Editing a nanobody against a Stage 0 sporulation protein A homolog

The target was a Stage 0 sporulation protein A homolog from Bacillota: MNINEMTVLICDDSMFARKKLSMSISGFGVKAVYEAADGEEAVSKYKEFKPDVVFMDIIMPKVTGIEALKQIIAEDPDAKVIMASSVGTQSHLKDALKSGAVDFLQKPIADNDALNVLENVAKGVL

The starting nanobody, numbered sequentially along its chain, was: QVKLEESGGGSVQTGGSLRLTCAASGRTDSVNTVGWFRQAPGKEREFVSGIILIVDLTGYADSVKGRFTISRDNAKNTVDLQMNSLKPEDTAIYYCAARNFFSIKYPAGSFAYWGQGTQVTVSS

The predicted pose of the binder on its target:
């Protein structure tokens, strides 16, 4: 698929981080960008929109990013969820990967790292 | 940009052991996941074992679980596959593969870099 056919969900409780990434992703020319400010909203919007890619912060209120990931994967085993974290501990990374995340990025997410993820999903590599 | 080289293959009797080594060179900072695959004559290439390097998170095919162990050597920049209790059905060409992302799913098509393969033969 082409990047201009892709839909993306961005899940982060920091409005600044979420809007910054949303602007970058929109600038790459994707079809649509959806946003969630907590894990409960992330699950709800995944179910409604079935985005091609999810960027998911690990720490969020109500439902955590890892719990949201588990719920999304339980419903859609083929979901492409990339976890994002400013926390680099091995336990968080290991939990996310064991729960079915397809990649991990350190916050703040650089534009070229986000673009590389989208390209890899579009190529079918992820 | 990443070169992978397998070593340690050979012939062994049933019940024996071999240790395969995958050495990476070049842009090794882009190697985040290493997998071992194998292909027997007339069969499709199949997943054997994988490791996600940053967290040492390992995975195994059911057919090798409990007999094979994947590990890394940070000092040598190698990934090893210790193969114990070998059976004739383990006979195959074994390939090392690498990619830059972290999924615990190991489809062969997700791997960008491949070694040349090393033959393992297990005799009755």
């Amino acid at each position: 698929m082409n990047i201009n056919e892709m839909t993306v969900l961005i899940c982060d409780d920091s409005m600044f981080a979420r809007k910054k990434l949303s602007m970058s992703i929109s600038g790459f020319g994707v079809k649509a960008v959806y946003e969630a400010a907590d894990g409960e909203e992330a699950v709800s919007k995944y179910k409604e929109f079935k985005p091609d890619v999810v960027f998911m912060d690990i720490i969020m209120p109500k439902v955590t990013g890892i719990e949201a990931l588990k719920q999304i994967i339980a419903e859609d085993p083929d979901a492409k969820v990339i976890m994002a974290s400013s926390v680099g501990t091995q336990s968080h990374l290991k939990d996310a990967l064991k729960s079915g995340a397809v990649d991990f990025l350190q916050k703040p997410i650089a534009d070229n790292d986000a673009l590389n993820v989208l390209e890899n999903v579009a190529k079918g590599v992820l | 940009q990443v070169k992978l080289e397998e070593s340690g293959g050979g012939s062994v009797q049933t019940g024996g052991s071999l240790r395969l080594t995958c050495a990476a060179s070049g842009r090794t900072d882009s190697v985040n996941t290493v997998g071992w695959f194998r292909q027997a004559p007339g069969k499709e290439r199949e997943f054997v074992s994988g490791i996600i390097l940053i967290v040492d998170l390992t995975g195994y095919a059911d057919s090798v679980k409990g007999r094979f162990t994947i590990s890394r050597d940070n000092a040598k920049n190698t990934v090893d596959l210790q193969m114990n209790s070998l059976k004739p059905e383990d006979t195959a060409i074994y390939y090392c593969a690498a990619r830059n992302f972290f999924s615990i799913k190991y489809p062969a098509g997700s791997f960008a870099y491949w070694g040349q393969g090393t033959q393992v033969t297990v005799s009755s």

All structures and binding effects were computed by a model rather than measured.

The predicted outcome of Leu57Ile in CDR2 with Phe101Trp in CDR3 was a loss of binding. Neither the starting binder nor this variant could be placed reliably on the target, so contacts offered no explanation. The starting sequence remained the working design.

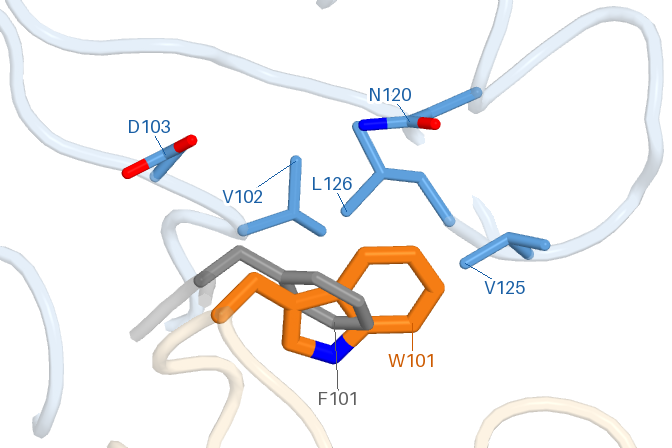
Phe101Trp with target Val102, Asp103, Asn120, Val125 and Leu126, the old side chain in gray, the new in orange and the target's residues in blue. These views use one predicted model apiece and draw its polar contacts as dashes; some don't hold up in repeat predictions, and the text doesn't count them.

With Phe102Ile, Ile104Leu and Ser110Thr, all in CDR3, modelled binding deteriorated relative to the working design. The edits removed an aromatic ring, shifted a branch and added a methyl group, but the binder's placement stayed uncertain and none could be singled out.

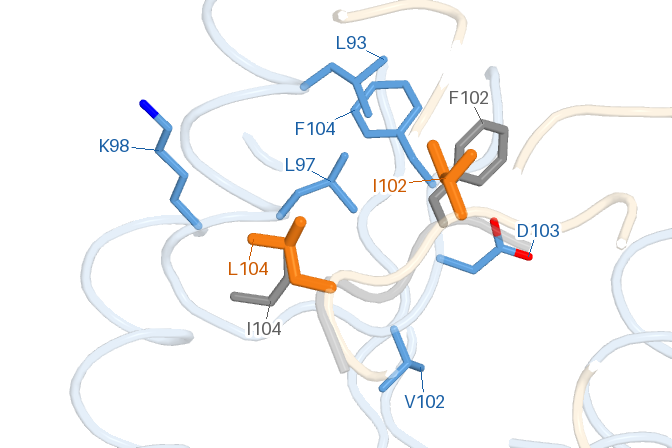
Phe102Ile and Ile104Leu with target Leu97, Lys98, Val102, Asp103 and Phe104.

Bearing Val55Ser in CDR2 and Ser103Asp and Ile104Val in CDR3, the binder was predicted to bind less strongly. The set reduced hydrophobic surface and added a negative charge, though without a dependable pose the cause remained unknown.

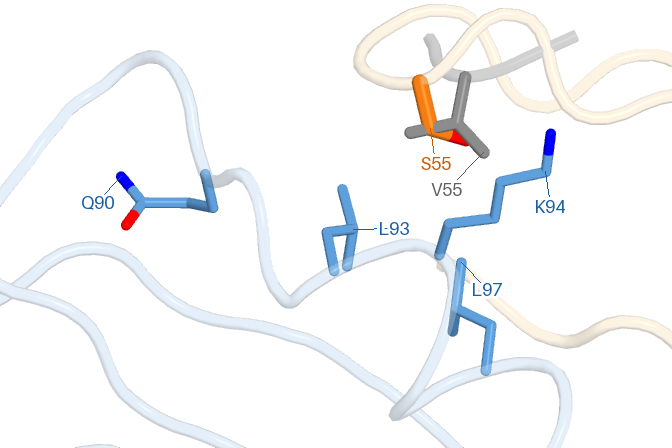
Val55Ser with target Gln90, Leu93, Lys94 and Leu97.

Val55His on its own was a predicted impairment. No trustworthy contacts were available, but a larger, polar ring apparently suited this CDR2 position less well than a compact hydrophobic side chain.

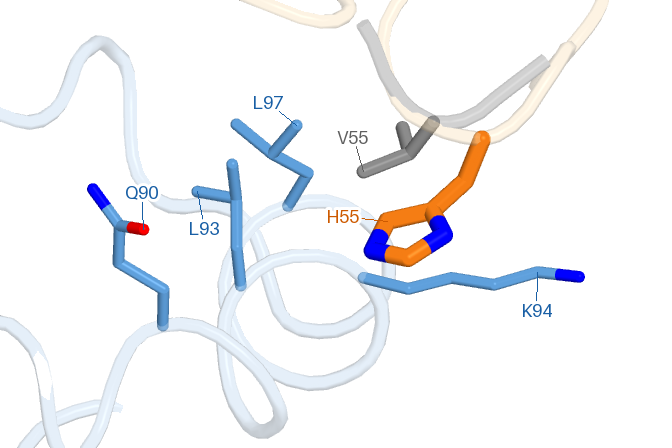
Val55His with target Gln90, Leu93, Lys94 and Leu97.

The variant with Ile54Tyr and Leu57Met in CDR2 and Phe101Trp and Ser110Glu in CDR3 underperformed the working design in the predictions. Its pose was again unresolved. Phe101Trp had now appeared in two weaker variants, but never alone.

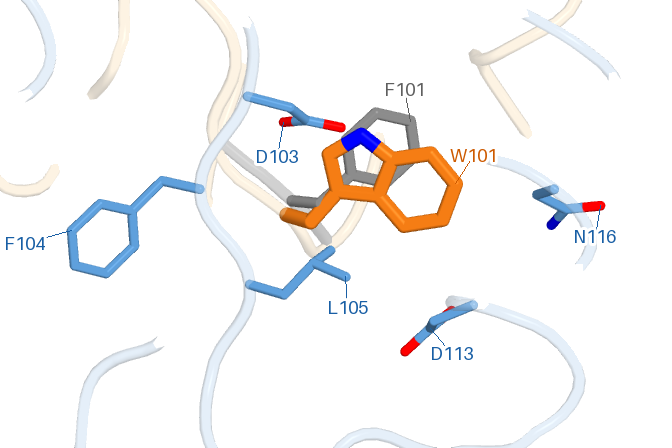
Phe101Trp with target Asp103, Phe104, Leu105 and Asn116, the old binder laid onto the new pose.

For Val55Asp, Phe101Tyr and Ile104Tyr together, the computed outcome was a loss. Each edit put a polar group on a hydrophobic position, but no reliable interface emerged to show which mattered.

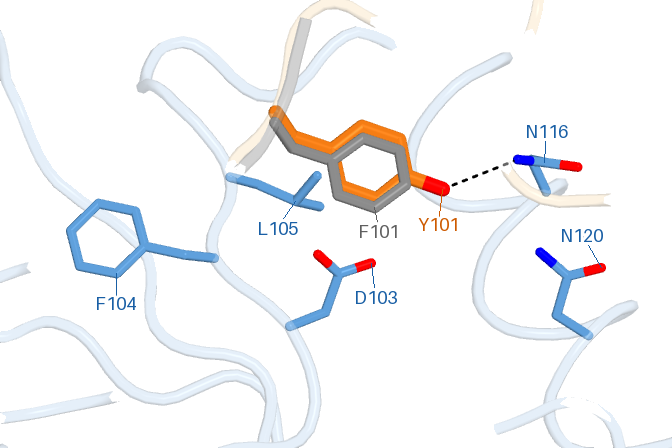
Phe101Tyr with target Asp103, Phe104, Asn116 and Asn120, the old binder laid onto the new pose.

With Ile104Tyr alone, modelled binding improved, and the variant became the working design. The binder now took a defined pose, its Tyr104 resting against Leu97 and Lys98 on a target helix. An aromatic ring can cover both a leucine and the hydrocarbon stem of a lysine, which may explain the gain. The preceding loss therefore probably involved Val55Asp, Phe101Tyr or both.

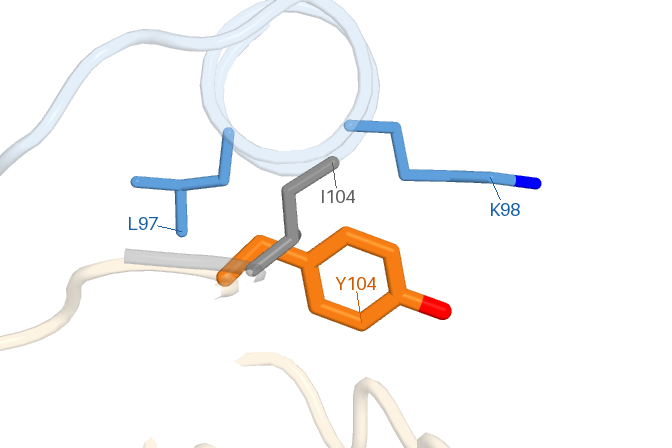
Ile104Tyr with target Leu97 and Lys98.

Bearing Ile54Arg in CDR2 and Phe102Ala in CDR3, the binder was predicted to bind far more strongly, and both edits were kept. Binder Ile54 had only leaned on target Phe104, a strand residue. Arginine preserved that packing and added a salt bridge to target Asp103 and a hydrogen bond to the Phe104 backbone. Binder Ala102 gave up the old ring's contact with target Leu97, but still touched Phe104 and hydrogen-bonded through its backbone to Asp103.

Elsewhere, binder Val55 and Leu57 gained packing against target Phe104 and Leu97 respectively, and binder Asn100 gained a hydrogen bond to target Asn116. Arginine plausibly supplied a polar anchor while alanine let the loops settle closer, although their shares could not be separated.

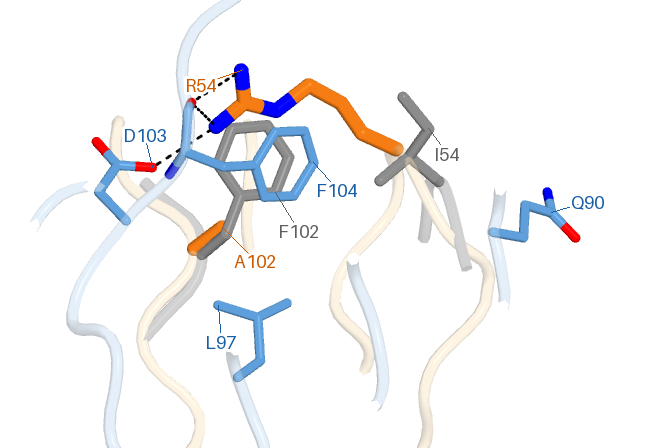
Phe102Ala and Ile54Arg with target Gln90, Leu97, Asp103 and Phe104.

Leu57Phe was predicted to be a large impairment. Phenylalanine met the same target residues as leucine had, Lys94, Leu97 and Lys98. However, binder Phe101 lost its packing on target Asp103, and binder Tyr104 lost target Lys98. The bulkier ring in CDR2 probably displaced CDR3, showing how an edit can keep its own contacts while costing others theirs.

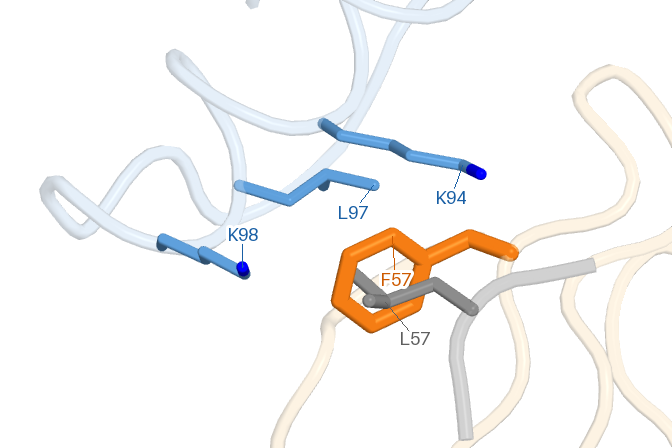
Leu57Phe with target Lys94, Leu97 and Lys98.

Asp56Gly with Ser103Arg roughly matched the working design in the predictions, and the pair was not adopted. In CDR2, Asp56 had only grazed target Gln90 and Lys94, and glycine still grazed Lys94. In CDR3, Arg103 kept serine's packing and backbone-to-backbone hydrogen bond with target Val102, a bond that needs no particular side chain. It also reached target Leu126 but brought its positive charge near target Lys80, effects that may have cancelled.

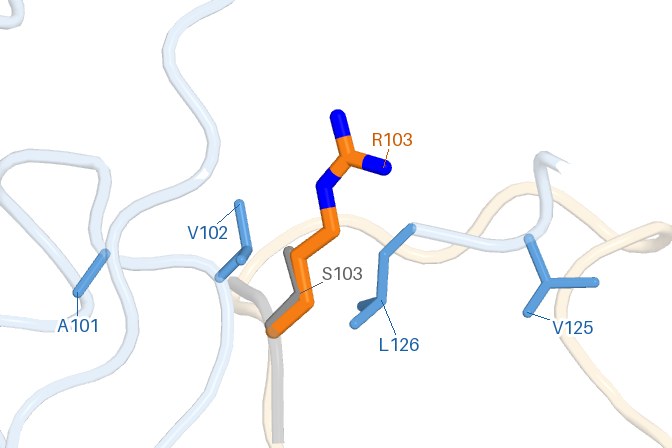
Ser103Arg with target Ala101, Val102, Val125 and Leu126.

The computed outcome of Arg54Gly with Phe101Arg was a large loss. Glycine surrendered the salt bridge to target Asp103 and the hydrogen bond and packing with target Phe104, merely brushing Gln90. Binder Phe101 had lain against target Asp103, Val125 and Leu126, whereas arginine retained only Leu126. Binder Asn100 also lost its hydrogen bonds to target Asn116 and Asn120. Either edit could have been costly, since one removed a charge pair and the other put a charge against a largely hydrophobic patch.

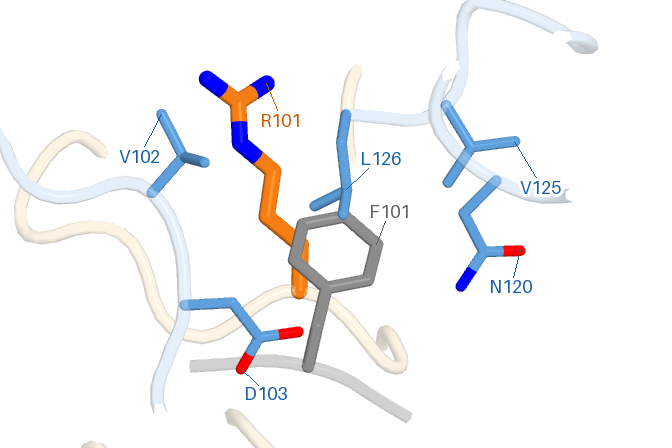
Phe101Arg with target Val102, Asp103, Asn120, Val125 and Leu126.

With Ala108Pro, modelled binding stayed about the same, and the working design stood. Neither residue at this CDR3 position touched the target consistently, and the loop seemed to tolerate proline's rigidity.

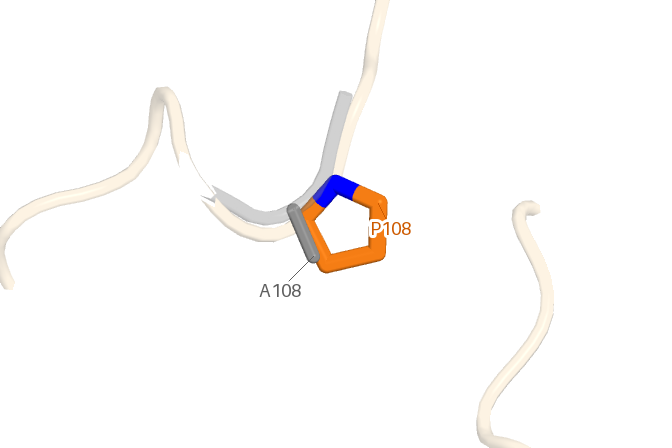
Ala108Pro, with no target residue close enough to be drawn.

Bearing Asn100Ser and Phe101Met, the binder was predicted to bind far less strongly. Binder Asn100 had hydrogen-bonded to Asn116 and Asn120 on a target helix, and serine, probably too short, made no lasting contact. Methionine kept target Val125 and Leu126 but lost Asp103. The backbone hydrogen bond between binder Ser103 and target Val102 also disappeared, suggesting that this stretch of CDR3 had loosened as a whole.

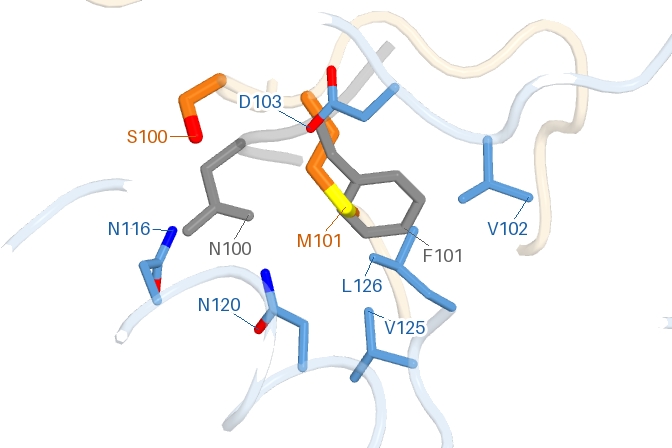
Phe101Met and Asn100Ser with target Val102, Asp103, Asn116, Asn120, Val125 and Leu126.

Together, Ile52Ser, Ser103Arg, Ala108Pro and Gly109His were a predicted improvement, and all entered the working design. The contacts explained little of it. In CDR2, Ser52 lost isoleucine's packing on target Leu97, and binder Leu57 lost target Lys94. Arg103 kept the hold on target Val102, again near Lys80, while Pro108 stayed clear of the target. His109 in CDR3 brushed target Gly124 as well as the Val125 that glycine had grazed. Ser103Arg and Ala108Pro had appeared in neutral variants, so the gain may have involved the other edits or the combination.

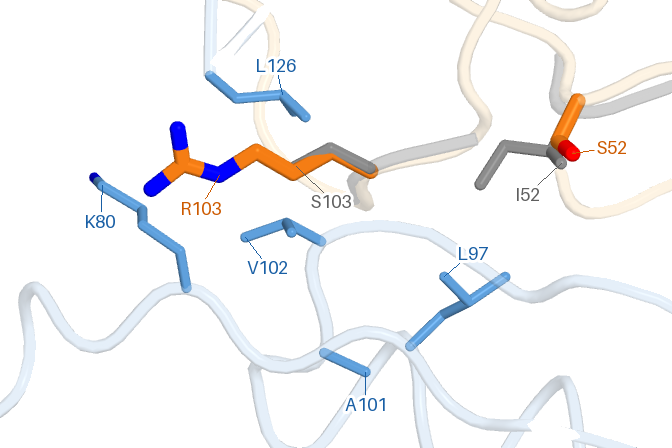
Ser103Arg and Ile52Ser with target Lys80, Leu97, Ala101, Val102 and Leu126.

The variant with Asn32Ser, Asp56Gly and Tyr104Trp outperformed the working design in the predictions and replaced it. Position 32 in CDR1 had no stable contact before or after, and position 56 still only skimmed target Lys94. Binder Trp104 lay on target Leu97 and Lys98, as tyrosine had. Its broader ring may have covered them better, but the partners were unchanged and this edit was not tested alone.

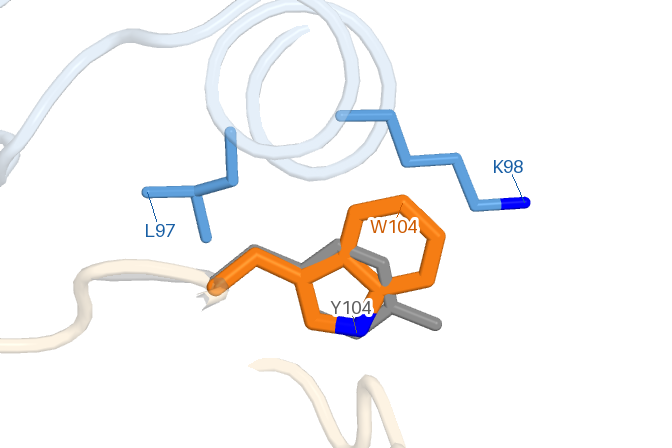
Tyr104Trp with target Leu97 and Lys98.

For Leu57Ala, Asn100Val, Phe101Met and Trp104Phe, the computed outcome was a large loss, and the binder no longer had a reliable pose. The edits shrank both side chains covering target Leu97 and Lys98, removed the amide that bonded to Asn116 and Asn120, and replaced the ring against Asp103, Val125 and Leu126. Weakening several anchors at once was the likely cause.

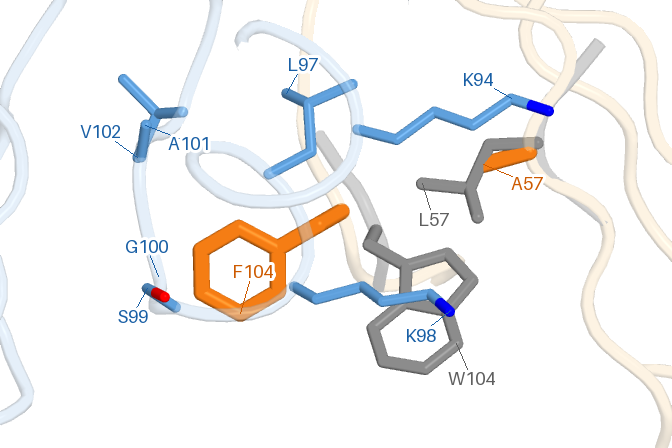
Trp104Phe and Leu57Ala with target Lys94, Leu97, Lys98 and Val102, the variant laid onto the earlier design's pose.

With Arg54Phe, Gly56Leu, Asn100Asp and Arg103Pro, modelled binding deteriorated sharply, and the pose again became uncertain. Phenylalanine could not form a salt bridge with target Asp103, leucine added bulk near target Lys94, and aspartate lacked the hydrogen-bond donor that asparagine offered to target Asn116 and Asn120. Proline has no backbone NH and may have disrupted the pairing with target Val102. Any of these could have contributed.

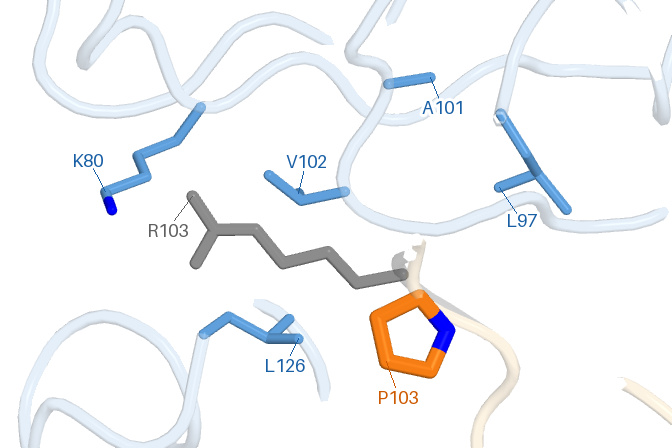
Arg103Pro with target Lys80, Leu97, Ala101, Val102 and Leu126.

The best design overall was the one reached with Asn32Ser, Asp56Gly and Tyr104Trp. It also carried Ile52Ser, Ile54Arg, Phe102Ala, Ser103Arg, Ala108Pro and Gly109His, and it had a confidently modelled interface and far better predicted binding than the start.

Its sequence was: QVKLEESGGGSVQTGGSLRLTCAASGRTDSVSTVGWFRQAPGKEREFVSGISLRVGLTGYADSVKGRFTISRDNAKNTVDLQMNSLKPEDTAIYYCAARNFARWKYPPHSFAYWGQGTQVTVSS

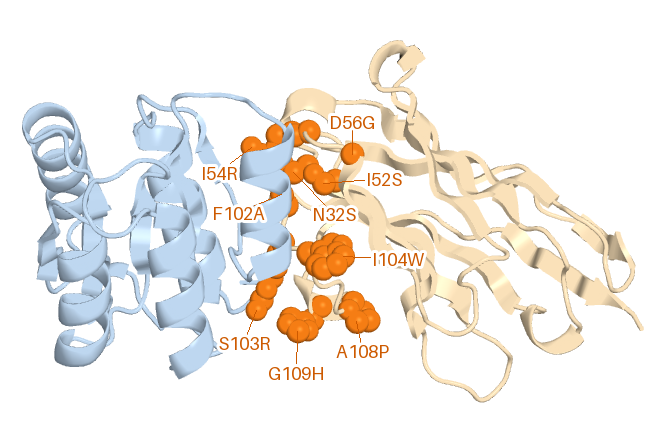
The whole final complex, with the target in pale blue, the binder in pale orange and side chains that differ from the start as orange spheres.

The predictions favored a binder that covered the target's helix from Leu93 to Lys98 with hydrophobic side chains: valine at 55, leucine at 57 and a large aromatic at 104, tyrosine or tryptophan. Against target Asp103 and Phe104, they favored arginine at 54 for charge pairing and hydrogen bonding, together with a small alanine at 102, which in the final design also touched target Leu97. Asparagine at 100 suited target Asn116 and Asn120, and phenylalanine at 101 suited Asp103, Val125 and Leu126. Binder position 103 accepted serine or arginine, pairing through its backbone with target Val102.

The predictions disfavored phenylalanine at 57 and, in the starting binder, histidine at 55. They also disfavored replacing Arg54, Asn100 or Phe101, or putting proline at 103, although those warnings rested on variants with several edits.